# A nanobody against a Drosophila DNA repair methyltransferase

Our target was methylated-DNA--protein-cysteine methyltransferase from Drosophila, and our binder was a nanobody of 125 residues.

The target: MWFTRNLSISINVLQNLPKSMHYGFIDSQFGRILLGVSAPGDDGNPGFIYLLYFVQKDDSTSIAKIGEHWPKVKLQEDDILIDKWRQKLFSEDKENHQIIEVAVHGTEFQVKVWKALTKVETGCTCSYAQLAEMVERPKAVRAVATTVGRNEVSILIPCHRIVSQNGQLKYGWGGQLKKQLLDFEANLG

The starting nanobody: QVQLVESGGGSVQAGGSLRLSCAASGSVHHIVILGWFRQAPGKEREGVAALNTIVDSTYYADSVKGRFTVSLDNAKNTVYLQMNSLKPEDTALYYCAAGLMAKRGLLLPSRYDYWGQGTQVTVSA

Here is the predicted structure of the unmutated complex.
Amino acid sequence: MWFTRNLSISINVLQNLPKSMHYGFIDSQFGRILLGVSAPGDDGNPGFIYLLYFVQKDDSTSIAKIGEHWPKVKLQEDDILIDKWRQKLFSEDKENHQIIEVAVHGTEFQVKVWKALTKVETGCTCSYAQLAEMVERPKAVRAVATTVGRNEVSILIPCHRIVSQNGQLKYGWGGQLKKQLLDFEANLG
Amino acid sequence: QVQLVESGGGSVQAGGSLRLSCAASGSVHHIVILGWFRQAPGKEREGVAALNTIVDSTYYADSVKGRFTVSLDNAKNTVYLQMNSLKPEDTALYYCAAGLMAKRGLLLPSRYDYWGQGTQVTVSA
């Protein structure tokens, strides 16, 4: 009941925030997830993932958080579409490599940081300083850390894999969850 | 987990052009840097050109600046080295390399985790 290892994440840059978003909930071994996605297209392509949040209090509080981060977006609950995404994301088919299209909105620097996050493999971690080197901004470690924390697409943009050099586990969804995720990923093998 | 296969080497007269290709396969999603290296007989392997795939920056050895261009076709997972105005001094075995991390010194062989077998380039006077 968790994301398959055969996912490759393709980051797409939005020039403008979307006018609409379809959403729904997925139960997983690490908690309940709110998934926000684009409306289905005519070409059979499932579209983009805009957000992936862990539900901390209740469903309605998590939906309200969308409005804080995605102003003026029209929300449409869509359990059928979200279940199709769940089947793709949690597929047990190890022979099929899945490309997941994720859409982000941010500055050129923020986009480069989120792209760099997707290069950190499952079972690996890196420091904020290493991430800053990957984007060729080695002196911008604080700006990198801020950008890592502004990630809207948990797990798929794997900000949980970035650790401080002092060993503290800070995570927007809680340090205990980050530890559980890292321990789980380290034992895949 | 990454396999690299070079092609496009050969013999050419000074002043001519060649285009090298390097097809990457396997676990290519996590490649951060791509580079071209060369080794002439009796010499150490040296960096020629490199590309950081995250920020799309390119780097060139001084000896090839303005003559060589590195580029990437993401759809084909193929990196190219366009070599123009070739000189006899460019004669070498050319290697493609891929790395999973970026830090300063992208023309250093130590930055790279995977290597191709090489393709020979020979430039006649």
């Amino acid at each position: 009941m968790w994301f398959t290892r055969n996912l490759s994440i393709s980051i797409n840059v939005l020039q403008n925030l979307p006018k609409s978003m379809h959403y729904g909930f997925i139960d997983s071994q690490f908690g309940r997830i709110l998934l926000g996605v684009s409306a289905p297209g005519d070409d059979g392509n499932p579209g983009f993932i805009y957000l992936l949040y862990f539900v901390q209090k209740d469903d309605s509080t998590s939906i309200a958080k969308i409005g804080e981060h995605w102003p003026k977006v029209k929300l449409q609950e869509d359990d059928i579409l979200i279940d199709k995404w769940r089947q793709k994301l949690f597929s047990e088919d190890k022979e099929n490599h899945q490309i997941i299209e994720v859409a982000v909105h941010g500055t050129e620097f923020q986009v480069k940081v989120w792209k760099a996050l997707t290069k950190v493999e499952t079972g690996c971690t890196c420091s904020y300083a290493q991430l800053a080197e990957m984007v060729e901004r080695p002196k911008a470690v604080r700006a990198v850390a801020t950008t890592v924390g502004r990630n809207e697409v948990s797990i798929l943009i794997p900000c949980h894999r970035i650790v401080s050099q002092n060993g503290q586990l800070k995570y927007g969804w809680g340090g205990q969850l980050k530890k559980q995720l890292l321990d789980f990923e380290a034992n895949l093998g | 987990q990454v396999q690299l296969v070079e092609s496009g080497g050969g013999s050419v007269q000074a002043g001519g052009s060649l285009r090298l290709s390097c097809a990457a396969s396997g676990s290519v999603h996590h490649i951060v840097i791509l580079g071209w290296f060369r080794q002439a007989p009796g010499k150490e392997r040296e960096g020629v050109a490199a590309l950081n795939t995250i920020v799309d920056s390119t780097y060139y050895a001084d000896s090839v600046k303005g003559r060589f261009t590195v580029s990437l076709d993401n759809a084909k997972n193929t990196v190219y080295l366009q070599m123009n105005s070739l000189k006899p001094e460019d004669t070498a075995l050319y290697y493609c390399a891929a790395g999973l991390m970026a830090k300063r010194g992208l023309l250093l062989p130590s930055r790279y985790d995977y290597w191709g077998q090489g393709t020979q380039v020979t430039v006649s006077a």

Every structure and every effect on binding here was computed, and none was measured. Residues are numbered sequentially along each chain, without an antibody numbering scheme.

The site was mostly helical, running over the target's K112, A116, K119, Q130, E133, M134 and V135, with E121 and E136 in loops and S8 in a strand. At the start, the binder's CDR1 lay against K119 and its surroundings, CDR2 reached from K112 to E136, and CDR3 rested on Q130, E133 and M134. A script chose the edits, applying them at each step to the best design so far.

## Around the target's E121 and E136

We began with S27N and S57N together, and this variant was predicted to engage the target more strongly than the starting design did. In CDR1, the binder's S27 had made no lasting contact, whereas N27 hydrogen-bonded to the target's E121. In CDR2, N57 kept the serine's hydrogen bond to the target's E136 and also packed against it. Asparagine reaches farther than serine and its amide can donate to a carboxylate, which may have helped at either position. Both edits were carried forward.

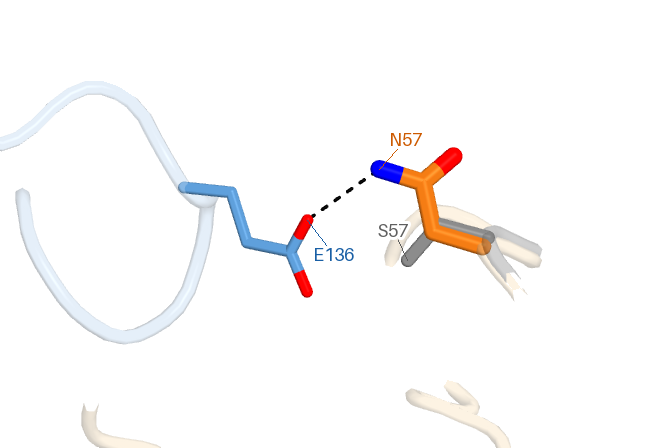
S57N beside the target's E136, with the old side chain in gray, the new one in orange and the target's residues in blue. Only one of the repeated predictions is pictured each time, with dashes for its possible hydrogen bonds; the text follows the consensus of the predictions, so the two can differ.

The next step was L106Y, in CDR3, and it made the nanobody a better predicted binder than the best design so far. The leucine had only grazed the target's E136. The tyrosine packed against that glutamate and hydrogen-bonded to it, so the likely explanation was a ring that covered the side chain and a hydroxyl that met its charged tip. We kept Y106.

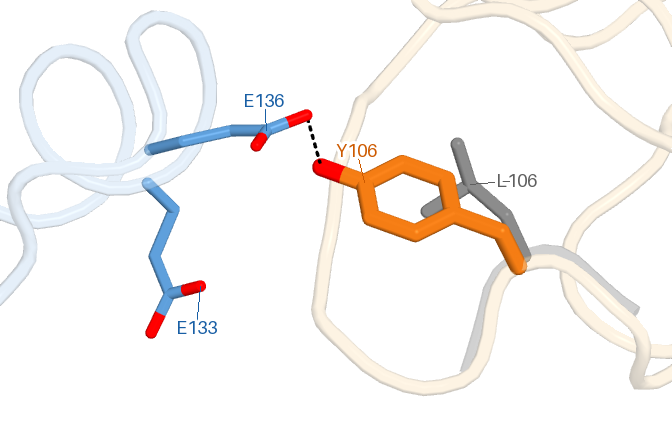
L106Y with the target's E133 and E136.

At the same position came Y106G, whose computed effect on binding was strongly unfavorable. With no side chain, the binder's G106 lost both the packing and the hydrogen bond to the target's E136. Farther away, the binder's N27 lost its bond to the target's E121, and its V32 came off the target's M134. That suggested the tyrosine had helped seat the whole nanobody, although glycine may also have loosened the loop. Y106 stayed.

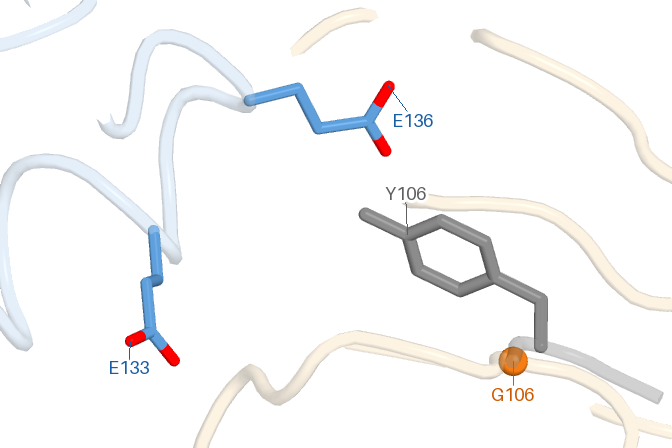
Y106G with the target's E133 and E136.

## The edge near S8 and the patch around M134

When H29F and Y59M were applied, binding was expected to weaken. The binder's F29, in CDR1, kept the backbone hydrogen bond to the target's K119 and the packing on S8, but traded I9 for H97. In CDR2, Y59 had both packed on the target's E136 and hydrogen-bonded to it, while methionine, with no hydroxyl, found no stable contact. The binder's I54 also left the target's K112. Losing a partner for E136 was a plausible cause, but the two edits could not be separated. Neither was kept.

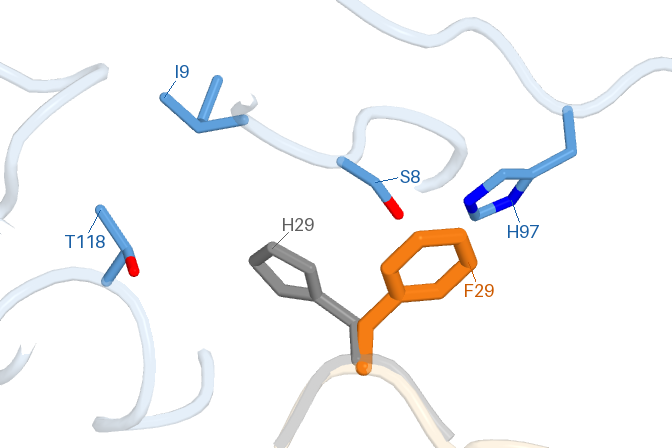
H29F among the target's S8, I9, H97 and T118.

Then came N57F with A102Y, a pair that seemed to hurt predicted binding badly. The binder's F57 still lay against the target's E136 but could not hydrogen-bond to it. In CDR3, A102 had packed on the target's M134, and Y102 added packing on E133 and a hydrogen bond to E136. Yet elsewhere the binder's N27 lost its bond to E121, N52 its packing on E136, and I54 its contact with K112. Two new rings may have crowded the interface, so that a local gain came at the neighbors' expense. We dropped both.

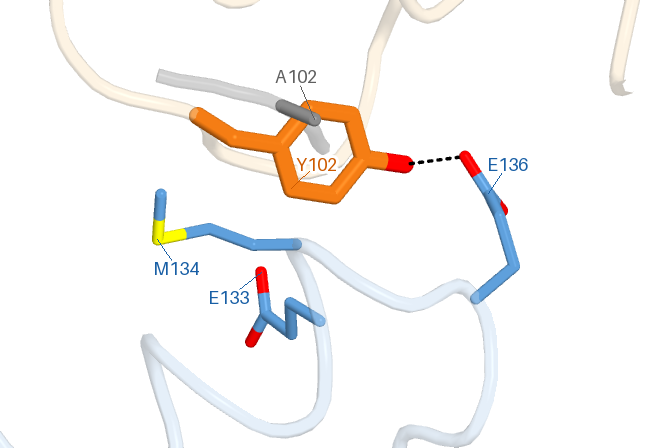
A102Y with the target's E133, M134 and E136.

The variant carrying H29Q and G105D was predicted to engage the target more strongly than the best design so far did. The binder's Q29 gave up the histidine's packing on the target's S8 and I9, retaining only the backbone hydrogen bond to K119. Position 105, in CDR3, made no persistent contact as either glycine or aspartate. The contacts did not explain this gain, though they suggested that packing near S8 was dispensable. Both edits went forward.

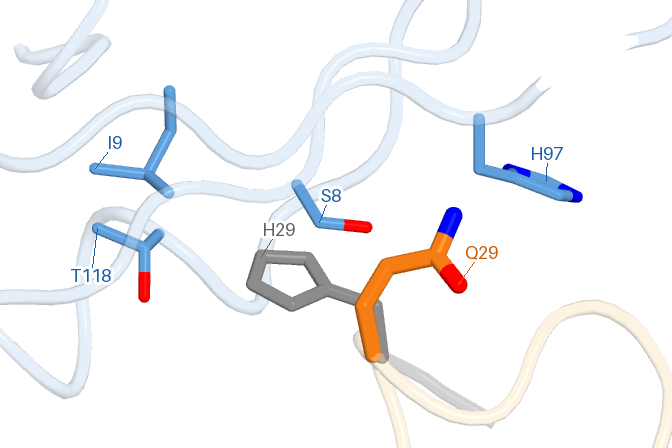
H29Q near the target's S8, I9, H97 and T118.

## CDR2, from the target's K112 to E136

Next, N52F and N57Y made the nanobody a far poorer predicted binder than the best design so far. The binder's N52 had hydrogen-bonded to the backbone of the target's M134 and to E136, on which it also packed, and N57 had supplied another bond to E136. The variant could not be placed on the target with confidence, so we had no new contacts to read. Presumably two large rings fitted poorly where small amides had been, and phenylalanine could replace neither bond at position 52. Both asparagines stayed.

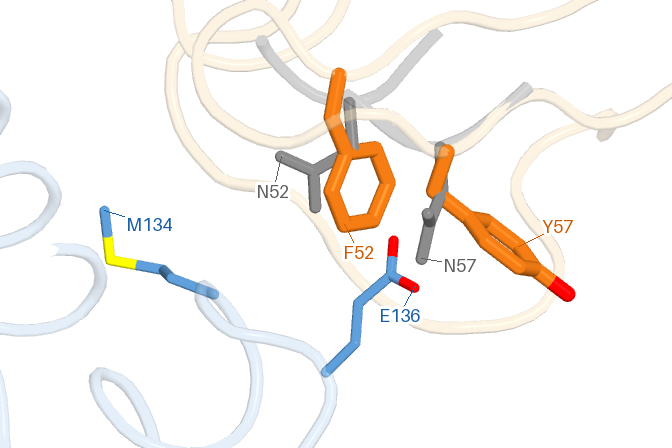
N52F and N57Y, with the variant laid onto the earlier design's pose beside the target's M134 and E136.

For I54V with R104V, the computed effect on binding was about neutral. The binder's I54 had spanned the target's K112, A116, K119 and M134, and the shorter valine reached only A116 and K119. In CDR3, R104 had merely brushed the target's E133 and E136, and V104 brushed E133 alone. Apparently there was some slack here, unless the two edits offset each other. We did not take them forward.

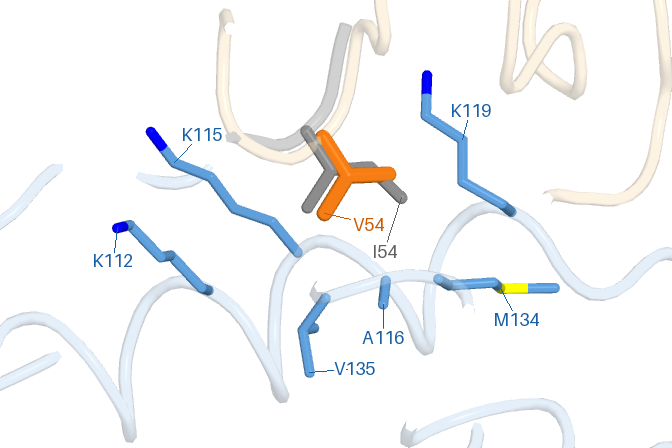
I54V among the target's K112, K115, A116, K119, M134 and V135.

When V55L was applied alone, the hold on the target was expected to weaken. Leucine packed on the same target residues as valine had: K112, V135 and E136. The difference lay with the neighbors, since the binder's N52 and Y59 both stopped packing on E136. The longer side chain may have nudged CDR2 out of its close fit, and we kept the valine.

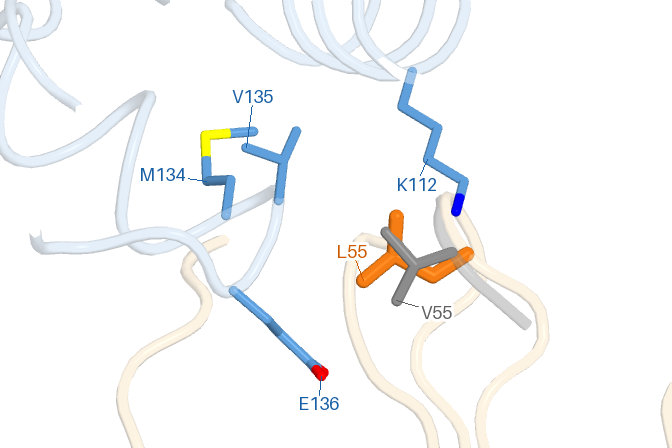
V55L with the target's K112, M134, V135 and E136.

Another single edit, V55I, seemed to hurt predicted binding severely. Again the residue touched the target's K112, V135 and E136, and again the binder's N52 and Y59 lost their packing on E136. This time the binder's V32 also left the target's M134. Isoleucine is branched like valine and only one carbon larger, so the two steps together pointed to a space with very little room to spare. V55 remained.

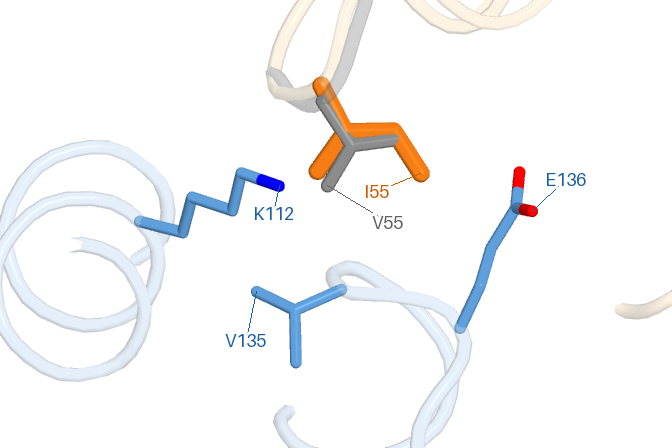
V55I against the target's K112, V135 and E136.

## The K119 side and the E136 side

The variant with H30Y and N57H was predicted to engage the target about as strongly as the best design so far did. In CDR1, Y30 preserved the histidine's packing on the target's K119 and E121 and added a hydrogen bond to N6. The binder's H57 maintained the bond to the target's E136 and packed on it as well. Histidine can donate a hydrogen bond as asparagine does, which may be why it was tolerated. The extra contacts brought no clear gain, and neither edit was adopted.

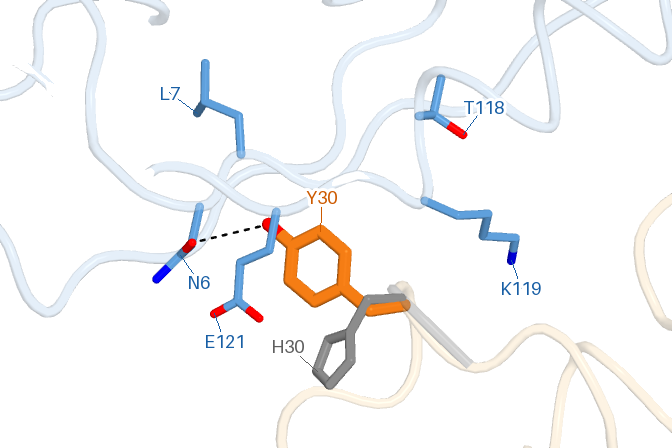
H30Y with the target's N6, L7, T118, K119 and E121.

Pairing N52E with A102L made the nanobody a much poorer predicted binder, and no reliable pose emerged. The binder's N52 had bonded to the target's E136 and the M134 backbone, while A102 had sat against M134. Glutamate at 52 would bring a negative charge up to E136 and remove a hydrogen-bond donor, and leucine at 102 would need more room than alanine. Either could have been responsible, and both were discarded.

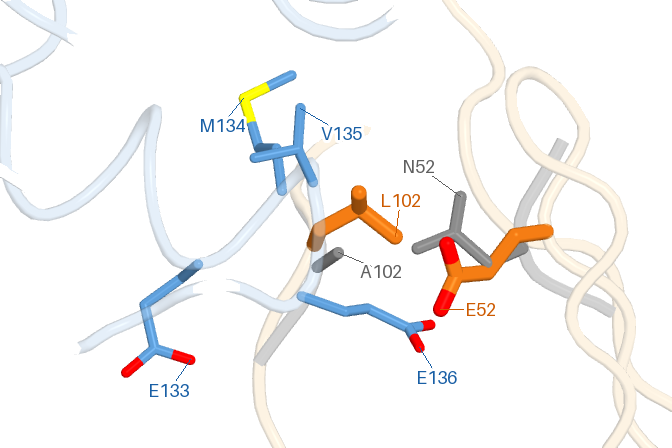
A102L and N52E, with the variant laid onto the earlier design's pose beside the target's E133, M134, V135 and E136.

H30Y then appeared with Y59K, and the computed effect was unfavorable. The binder's Y30 again packed on the target's K119 and E121, this time without the bond to N6. Lysine might look like a natural partner for the target's E136, but K59 made no lasting contact where tyrosine had packed and hydrogen-bonded. The binder's M101 also left the target's Q130. Since H30Y had been tolerated in another pairing, suspicion fell on Y59K, without proof. We kept neither.

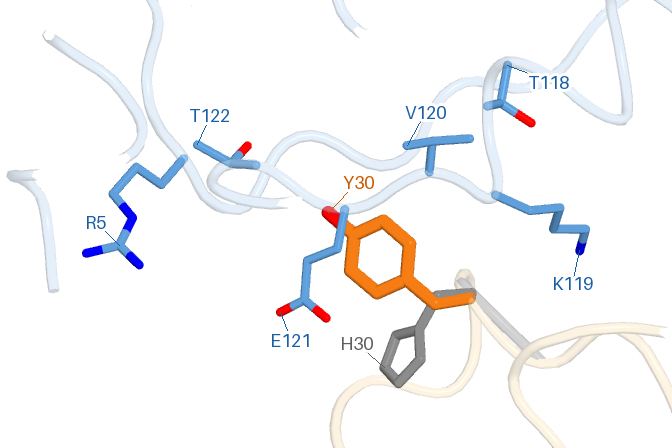
H30Y with the target's R5, T118, K119, V120, E121 and T122.

## CDR3 along the target's E133, M134 and E136

With K103D and Y106F applied, binding was expected to weaken. The binder's K103 had only skimmed the target's E133, and aspartate placed a like charge close to it. F106 still packed on the target's E136 but, lacking the hydroxyl, lost the hydrogen bond. The binder's V32 also came away from the target's M134. Repulsion and the missing bond were both reasonable explanations, and neither edit was retained.

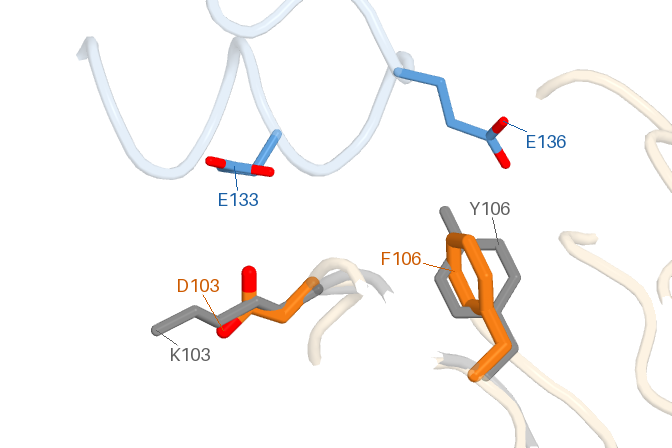
Y106F and K103D beside the target's E133 and E136.

A102V, on its own, seemed to hurt predicted binding. Valine packed on the target's M134 just as alanine had, but the adjacent binder residue, M101, lost its contact with the target's Q130. Even this modest enlargement may have shifted the loop, a reading consistent with the paired steps that put tyrosine or leucine here. The alanine stayed.

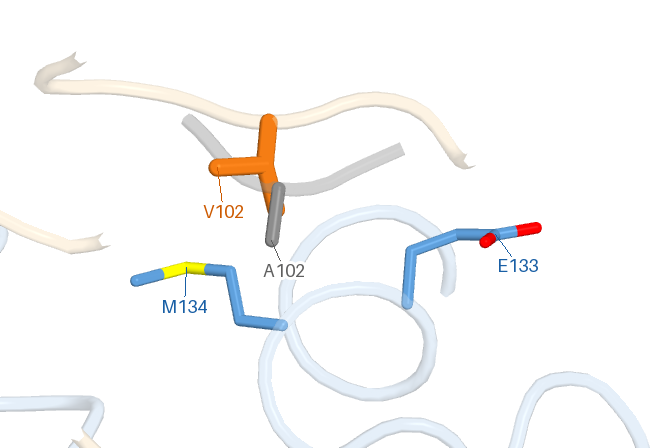
A102V with the target's E133 and M134.

## The interface as a whole

The best design overall carried S27N, H29Q, S57N, G105D and L106Y. It was predicted to bind far better than the start, with a confidently modelled interface, although the early bond from the binder's N27 to the target's E121 was no longer among its contacts.

Its sequence: QVQLVESGGGSVQAGGSLRLSCAASGNVQHIVILGWFRQAPGKEREGVAALNTIVDNTYYADSVKGRFTVSLDNAKNTVYLQMNSLKPEDTALYYCAAGLMAKRDYLLPSRYDYWGQGTQVTVSA

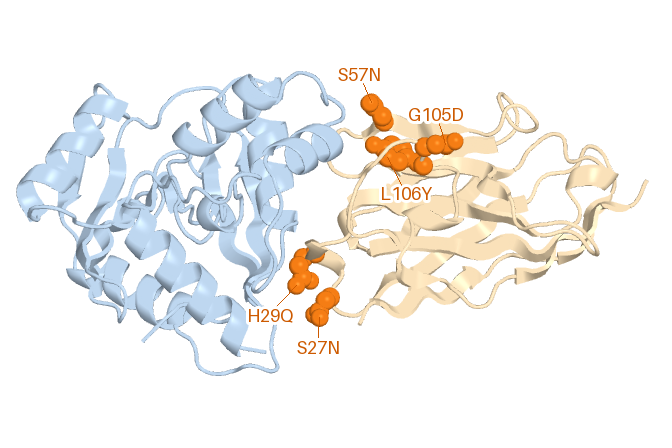
The whole final complex, with the target in pale blue, the binder in pale orange and the side chains that differ from the start as orange spheres.

So what did this target want? Above all, the predictions favored surrounding its E136 with hydrogen-bond donors: asparagine at binder position 52, which also bonded to the M134 backbone, asparagine or perhaps histidine at 57, and tyrosines at 59 and 106 that supplied both a ring and a hydroxyl. They favored small nonpolar residues close by, with valine at binder position 55 against the target's K112, V135 and E136, and alanine at 102 against M134.

On the other side, the target's K119 was held by backbone hydrogen bonds from binder positions 29 and 31 and by packing from H30, V32 and I54, with some apparent latitude at 30 and 54. The predictions argued against enlarging binder positions 55 or 102 and, mostly on the evidence of paired edits, against bulky rings at 52 and 57, removing the tyrosine hydroxyls, or placing acidic side chains right beside the target's E133 and E136.